The target was a YolD-like family protein from Sporosarcina.

Target sequence: MTAIPKPKASRSGGIQGPKLTKTDYLEIGERIGESIEFGVKVEVMVFAHKRYDSYTGVVKGVEDRRGLLSLQMGYENINMNNIVSVK

Starting nanobody, numbered sequentially along its chain: QWQLVESGGGLVQAGGSLRLSCTASGRAFSIYGFGWYRQTAGNEREWVAFIFLGGVTDYADSVKGRFTISRDNAKNTVYLQMNSLKPEDTAVYYCARERASGGGGGTPDYWGQGTPVTVSS

A model of the two together, with the target as the first chain:
């Protein structure tokens, strides 16, 4: 069910997923910050296990567990290292 | 509603080392990018180093190999380790929170008050 023959590129994709630019990192942080501060719905796209997935909703906060950062969205905890875009 | 407070500045001899700290008060520290800047009298602020979420870093050529930016998200703190200091590094050092600009590149939206660093020959 989870096998994807080729991951979809969101930036400069490939087997290892996209490489993010300075602007990408800043935009991700700003959109997440807007969602936390003002309750704006966002769509968080992640790349993990050779597949893309997205989560839509309001970010409740960020959790840091010994250096592992996760976004709290509804019932999901999303590994921030896997985030490739937020719109 | 963000505050940034720098510390760790002082007087140091050339060739010495100094570690600056920037402690932030504000929500969601870990998702923002931060930079260090420096300013000498009569000149504009000069970008020094930048750290993004996930720990990606970048440096100005003038400090590459001598300065290291890092962060500790548990302490809401950004660091600048400055090694092999030169008199030319004398400046007031500022911590800043970066934001994406409409034209690309980062533009700080919150600044600390600065911490002075003097490197004597």
């Amino acid at each position: 069910m989870t096998a994807i023959p080729k991951p979809k590129a969101s930036r400069s994709g490939g087997i290892q997923g996209p490489k993010l630019t300075k602007t990408d990192y800043l935009e991700i942080g700003e959109r997440i910050g807007e969602s936390i501060e003002f309750g704006v719905k966002v769509e968080v796209m992640v790349f993990a296990h050779k597949r893309y997935d997205s989560y839509t909703g309001v970010v409740k906060g960020v959790e840091d567990r010994r250096g592992l950062l996760s976004l709290q969205m509804g019932y999901e905890n999303i590994n921030m290292n896997n985030i490739v875009s937020v719109k | 509603q963000w505050q940034l407070v720098e510390s760790g500045g002082g007087l140091v001899q050339a060739g010495g080392s100094l570690r600056l700290s920037c402690t932030a008060s504000g929500r969601a520290f870990s998702i923002y990018g931060f930079g260090w800047y420096r300013q000498t009298a009569g000149n504009e602020r000069e970008w020094v180093a930048f750290i993004f979420l996930g720990g990606v870093t970048d440096y100005a050529d003038s400090v590459k190999g001598r300065f290291t930016i890092s962060r500790d998200n548990a302490k809401n703190t950004v660091y600048l380790q400055m090694n092999s200091l030169k008199p030319e590094d004398t400046a007031v050092y500022y911590c800043a929170r970066e934001r994406a600009s409409g034209g690309g590149g980062g533009t700080p939206d919150y600044w600390g008050q600065g911490t002075p660093v003097t490197v004597s020959s």

All structures and effects on binding were computational predictions drawn from a modelled interface, and none was measured.

Step 1 applied F50->W + L53->M + G106->Y to the starting nanobody, the initial baseline. In CDR2, F50 had rested on target K22 and L26, and L53 on target Y25 and M80, while G106 in CDR3 had grazed target K22 and L26. The set was predicted to be tolerated. W50 kept only target K22, M53 lay against target I28 and M80, and Y106 covered target K22 and L26. Binder R99 lost its salt bridge to target E30, so gains and losses may have cancelled. The baseline stayed.

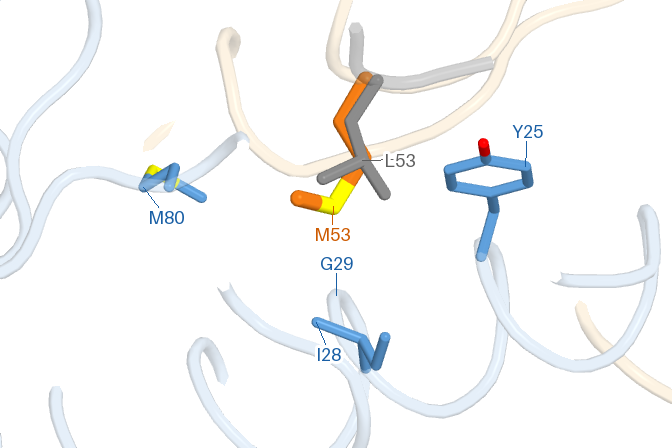
Binder L53->M, old side chain in gray and new in orange, with target Y25, I28, G29 and M80 in blue. These views use one predicted model apiece and draw its polar contacts as dashes; the description keeps to bonds found in a majority of the models.

Step 2 tried I31->F + V56->W. I31 in CDR1 had nestled among target G29, I32, V62 and M80, and V56 in CDR2 had leaned on target Y25. Predicted binding was about the same, and neither mutation was kept. F31 exchanged target M80 for I36, while W56 only brushed target Y25. The nonpolar patch around binder position 31 apparently had room for a ring.

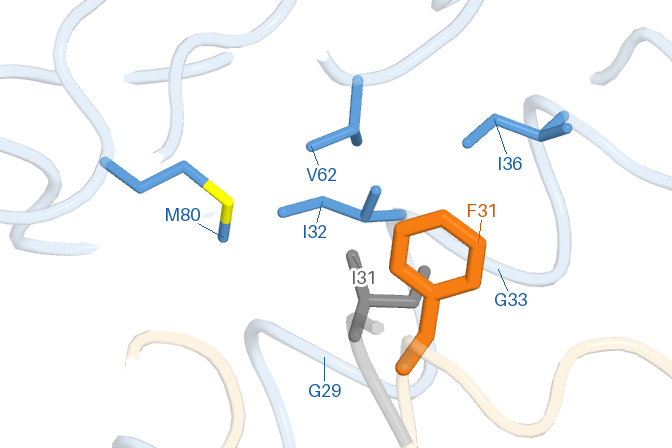
Binder I31->F among target G29, I32, I36, V62 and M80.

Step 3 combined L53->I + G54->N + A100->H. L53 had contacted target Y25 and M80, and its neighbour G54 had skimmed target N81. A100 in CDR3 had sat on target L26, with a backbone hydrogen bond to target E30. The variant was predicted to bind worse and was dropped. Its placement on the target was too uncertain to read contacts from. Histidine may have crowded the target helix, though the CDR2 mutations could also have contributed.

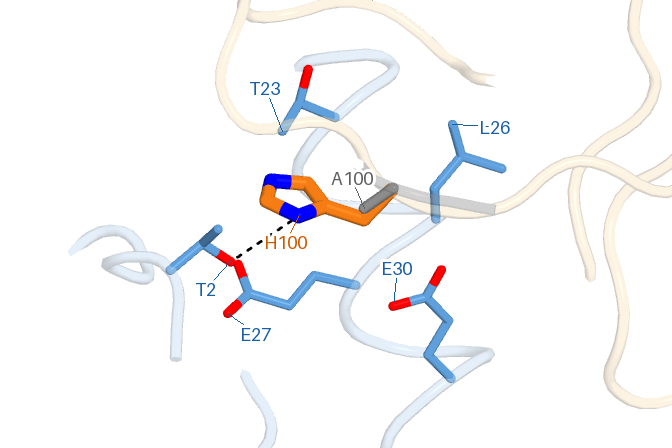
Binder A100->H beside target T23, L26, E27 and E30.

In step 4, I31->Q + R99->H changed the residue lodged among target G29, I32, V62 and M80, along with the CDR3 arginine paired with target E30. The pair was expected to reduce affinity and was set aside. No reliable bound arrangement emerged. A polar amide is costly to bury in a nonpolar patch, which offered one explanation, but its effect could not be separated from the loss of arginine.

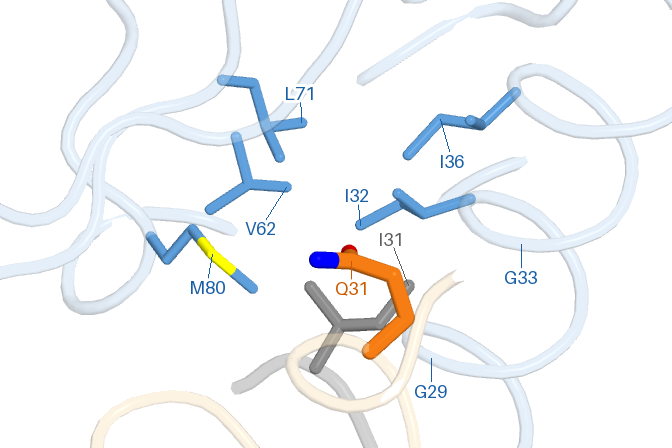
Binder I31->Q with target G29, I32, V62 and M80.

Step 5 introduced I31->K + A100->R + G105->V. I31 had occupied the patch around target I32 and V62, A100 had met target L26 and E30, and G105 in CDR3 had lightly touched target T23. This combination was predicted to be damaging, so the baseline stood. The modelled complex was unreliable. Long, charged side chains plausibly fitted poorly where compact nonpolar ones had been.

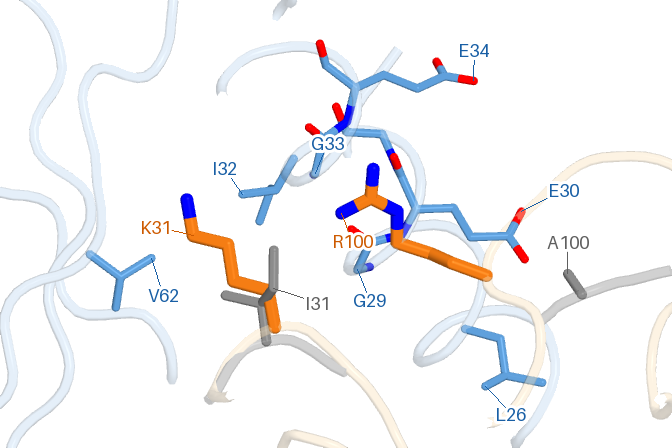
Binder I31->K + A100->R laid onto the earlier design's pose, near target L26, E30, I32 and V62.

Step 6 made Y32->N + R99->L. Y32 in CDR1 had only grazed target G29 and G33, whereas R99 had formed the salt bridge to target E30. Little change in affinity was expected, and the pair was not carried forward. N32 had no lasting contact, and L99 lay against target E30 without pairing charges. The salt bridge therefore seemed dispensable, which shifted suspicion for step 4 toward I31->Q.

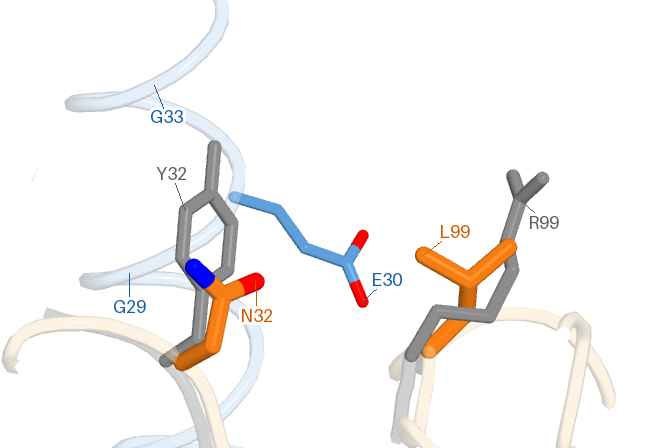
Binder Y32->N + R99->L near target G29, E30 and G33.

Step 7 tested I31->Q + F52->Q + A100->K. F52 in CDR2 had spanned target K22, Y25 and L26, with I31 farther along that helix at target G29 and I32, and A100 at target L26 and E30. Weaker binding was predicted, and the variant was discarded. It could not be placed with confidence. Putting polar groups at three nonpolar contact points probably undermined the interface, although no single mutation could be blamed.

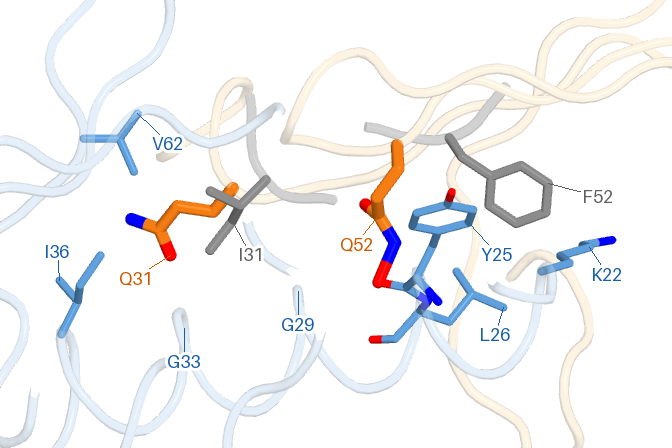
Binder I31->Q + F52->Q with target K22, Y25, L26, G29 and V62.

Step 8 brought together G54->T + A100->S + G106->V. G54 had made glancing contact with target N81, as had G106 with target K22 and L26, while A100 had engaged target L26 and E30. The mutations were predicted to be tolerated, a doubtful call because the bound arrangement was uncertain. Serine's small size may have suited position 100, but no dependable contacts were available to support this. The baseline was unchanged.

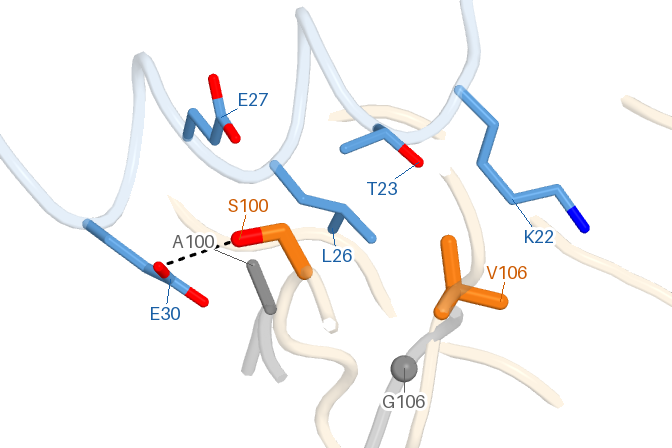
Binder A100->S + G106->V beside target K22, T23, L26, E27 and E30.

Step 9 altered CDR1 with R27->Y + I31->D. R27 had lain against target E37, and I31 against target G29, I32, V62 and M80. Affinity was expected to fall, and both mutations were left behind. No trustworthy complex was obtained. Burying an aspartate's charge among hydrophobic side chains seemed the likelier cause, in line with the earlier polar replacements of I31.

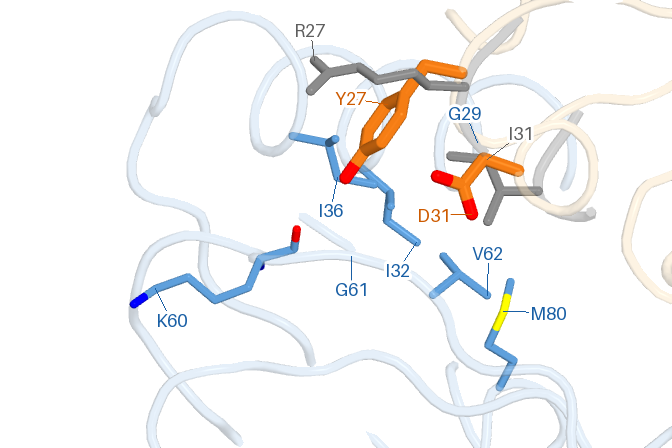
Binder R27->Y + I31->D laid onto the earlier design's pose, with target I32, I36, K60, V62 and M80.

Step 10 was A28->V + L53->K + G105->W. A28 in CDR1 had lacked a steady partner, L53 had rested on target Y25 and M80, and G105 had skimmed target T23. The variant was predicted to bind about as well as the baseline, which remained in place. V28 reached target I36, and W105 reached target K22. K53 retained both of leucine's partners, probably through its aliphatic stem, and hydrogen-bonded to the backbone of target M80. Binder R99 lost its salt bridge, and the added contacts brought no net predicted benefit.

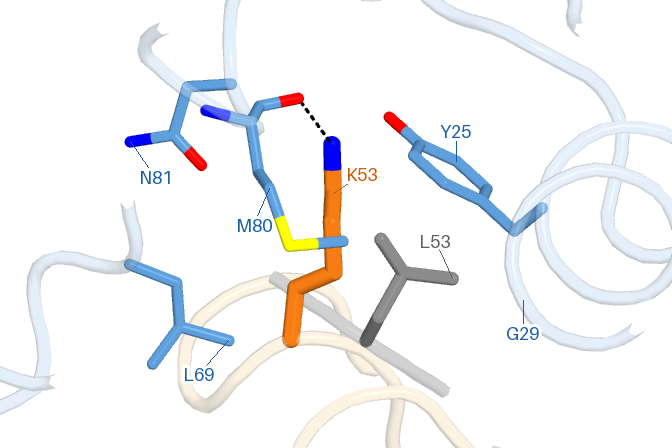
Binder L53->K with target Y25, L69, M80 and N81.

Step 11 paired S30->T + V56->A. S30 in CDR1 had just reached target V62 and L69, and V56 had contacted target Y25. The predicted effect was neutral, and the pair was not adopted. T30 settled against target V62, A56 lost steady contact, and binder F52 came off target L26. Either the contact at position 56 mattered little or threonine made up for it.

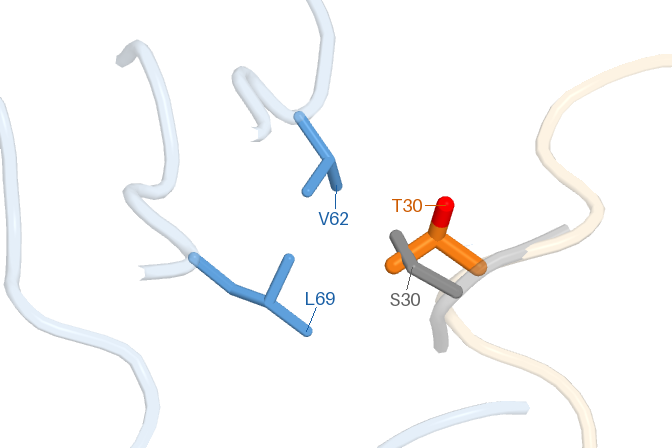
Binder S30->T next to target V62 and L69.

In step 12, G54->S + A100->Y replaced the glycine bordering target N81 and the alanine held against target L26 and E30. The design was predicted to bind worse and went no further. Its position on the target was unresolved. Every bulky replacement of A100 had now appeared in a variant with poorer predicted binding, suggesting limited room beside the helix, though each had come with other mutations.

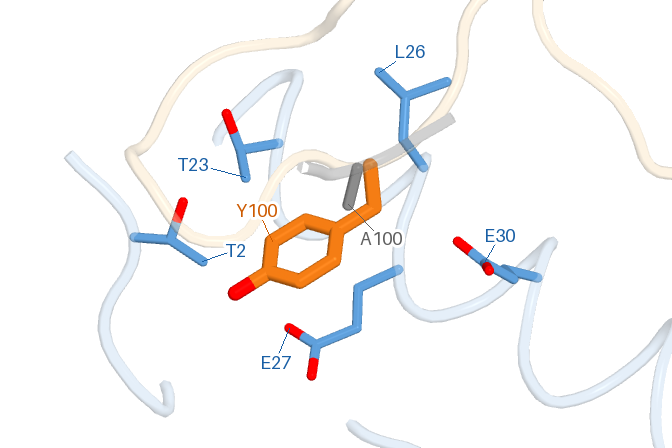
Binder A100->Y beside target T23, L26, E27 and E30.

Step 13 applied L53->Y + G104->N + P108->A. L53 had touched target Y25 and M80, while in CDR3 G104 had brushed target T23 and P108 had made no stable contact. The variant was predicted to bind far better and became the baseline. Y53 held target Y25 and M80 and added I28. Neither N104 nor A108 contacted the target steadily, and binder R99 lost its salt bridge. Fuller occupation of a hydrophobic recess by the ring was the simplest inference, but an effect of the other two mutations on CDR3 shape could not be excluded.

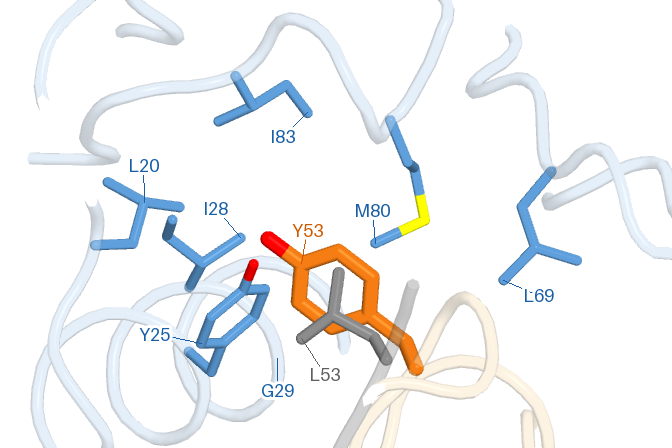
Binder L53->Y among target L20, Y25, I28, L69, M80 and I83.

Step 14 made the single mutation F50->Y, at a residue that lay against target K22 in the new baseline. It was predicted to be tolerated and was not retained. Y50 kept that contact and added a hydrogen bond to the same lysine, while binder Y32 gained one to target E37. Such bonds may have done little more than replace bonds to water.

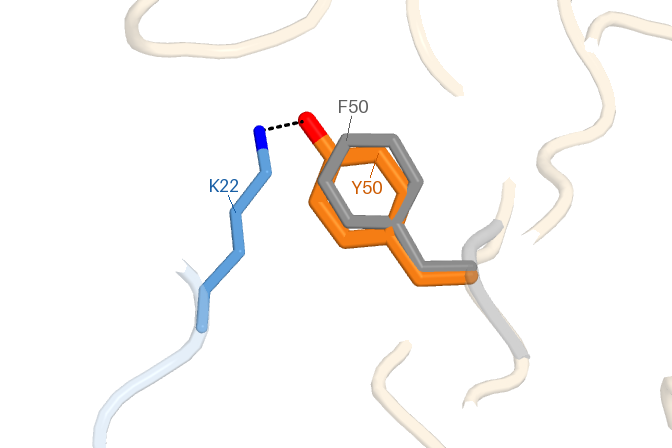
Binder F50->Y next to target K22.

Step 15 tried Y53->F + D109->Y. Y53 had sat among target Y25, I28 and M80, and D109 in CDR3 had lacked a lasting contact. Expected affinity hardly moved, so the baseline held. F53 kept the same partners, Y109 met target E30, and binder Y32 settled on target G29. The ring at position 53 appeared to matter more than its hydroxyl.

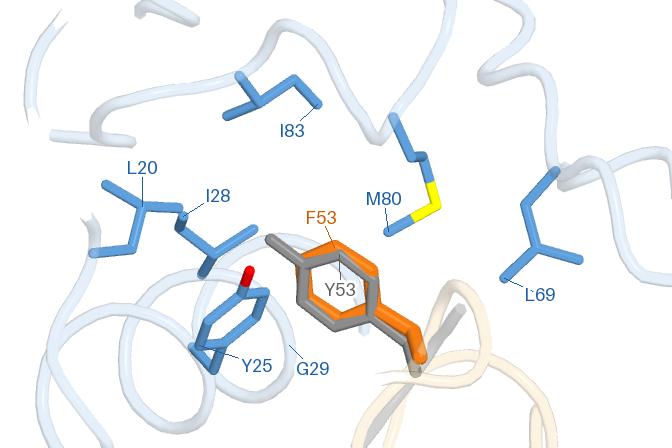
Binder Y53->F with target Y25, I28, L69 and M80.

Step 16 tested E98->L alone, at a CDR3 residue that had rested on target L26. The mutation was predicted to be advantageous and joined the baseline. L98 touched the same target leucine, probably a better match than a carboxylate beside a nonpolar surface. Elsewhere, binder R27 gained contact with target I36, binder Y32 hydrogen-bonded to target E37, and binder Y53 reached target L69, while binder F50 left target K22.

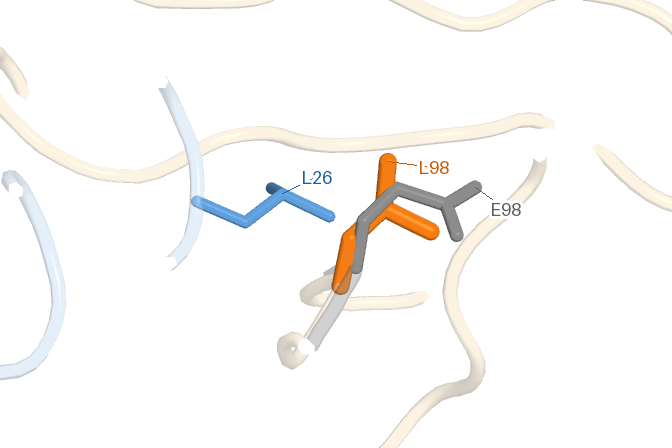
Binder E98->L beside target L26.

Step 17 combined A28->N + G106->V. A28 had only skimmed target I36, and G106 had done the same at target L26. The pair was expected to enhance affinity, and both were carried forward. N28 remained marginal, but V106 pressed against target K22 and L26. Binder R27 lost its contact with target I36 and its hydrogen bond to that residue's backbone, and binder Y32 lost its bond to target E37. Added nonpolar cover from valine was the likelier source of the gain. However, valine and tyrosine at position 106 had belonged to neutral variants in steps 8 and 1, so any benefit seemed to depend on the accompanying residues.

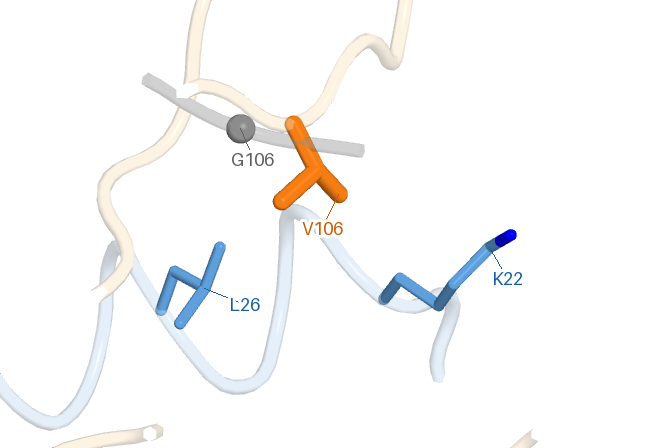
Binder G106->V beside target K22 and L26.

Step 18 introduced Y53->F + N104->G. Y53 had contacted target Y25, I28 and M80, and N104 had by then formed a hydrogen bond to target T23. Binding was predicted to be much the same, leaving the baseline in place. F53 preserved the ring's contacts, G104 only grazed target T23, and binder R99 came to rest on target E30. Both the hydroxyl and the asparagine looked dispensable, which supported the aromatic explanation of step 13, although P108->A was never tested separately.

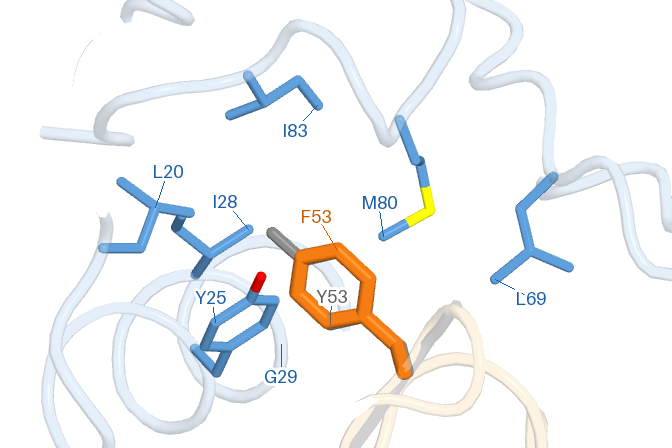
Binder Y53->F among target L20, Y25, I28, M80 and I83.

The highest-ranked variant was that of step 17, which carried A28->N + L53->Y + E98->L + G104->N + G106->V + P108->A. It was predicted to bind far better than the starting nanobody, and its interface was modelled with confidence.

Final sequence: QWQLVESGGGLVQAGGSLRLSCTASGRNFSIYGFGWYRQTAGNEREWVAFIFYGGVTDYADSVKGRFTISRDNAKNTVYLQMNSLKPEDTAVYYCARLRASGGNGVTADYWGQGTPVTVSS

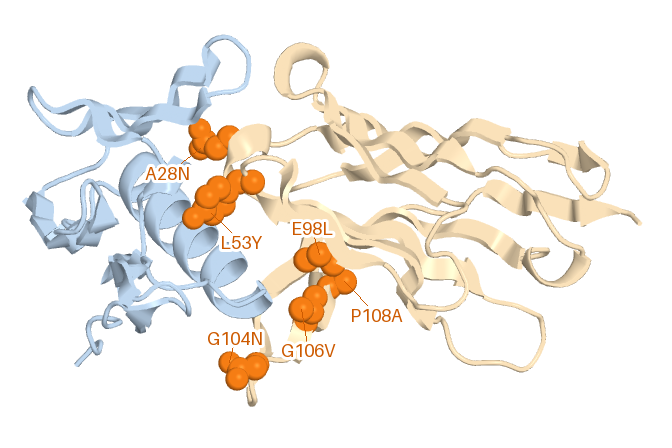
The whole final complex, with the target in pale blue, the binder in pale orange and the side chains that differ from the start as orange spheres.

Overall, the predictions favored nonpolar cover of the target helix bearing K22, Y25, L26, I28, G29 and I32, together with nearby target V62 and M80. On the binder, this meant a hydrophobic residue at position 31, the original F52 lying across the helix, and an aromatic ring, either tyrosine or phenylalanine, at 53. In CDR3 they favored leucine at 98 against target L26, the only gain traced to a single mutation. A small residue at 100 also seemed preferred, as did valine at 106 in the final background.

Polar contacts completed the final model, with salt bridges from binder R27 and D58 to target E37 and K22, and hydrogen bonds from binder N73 and N104 to target D64 and T23, respectively. Where polar bonds were added or removed at binder positions 50, 99 and 104 in otherwise well-placed variants, predicted binding changed little. The predictions argued mainly against polar or charged residues at binder position 31 and bulky ones at 100, with the caution that both patterns came from variants carrying several mutations.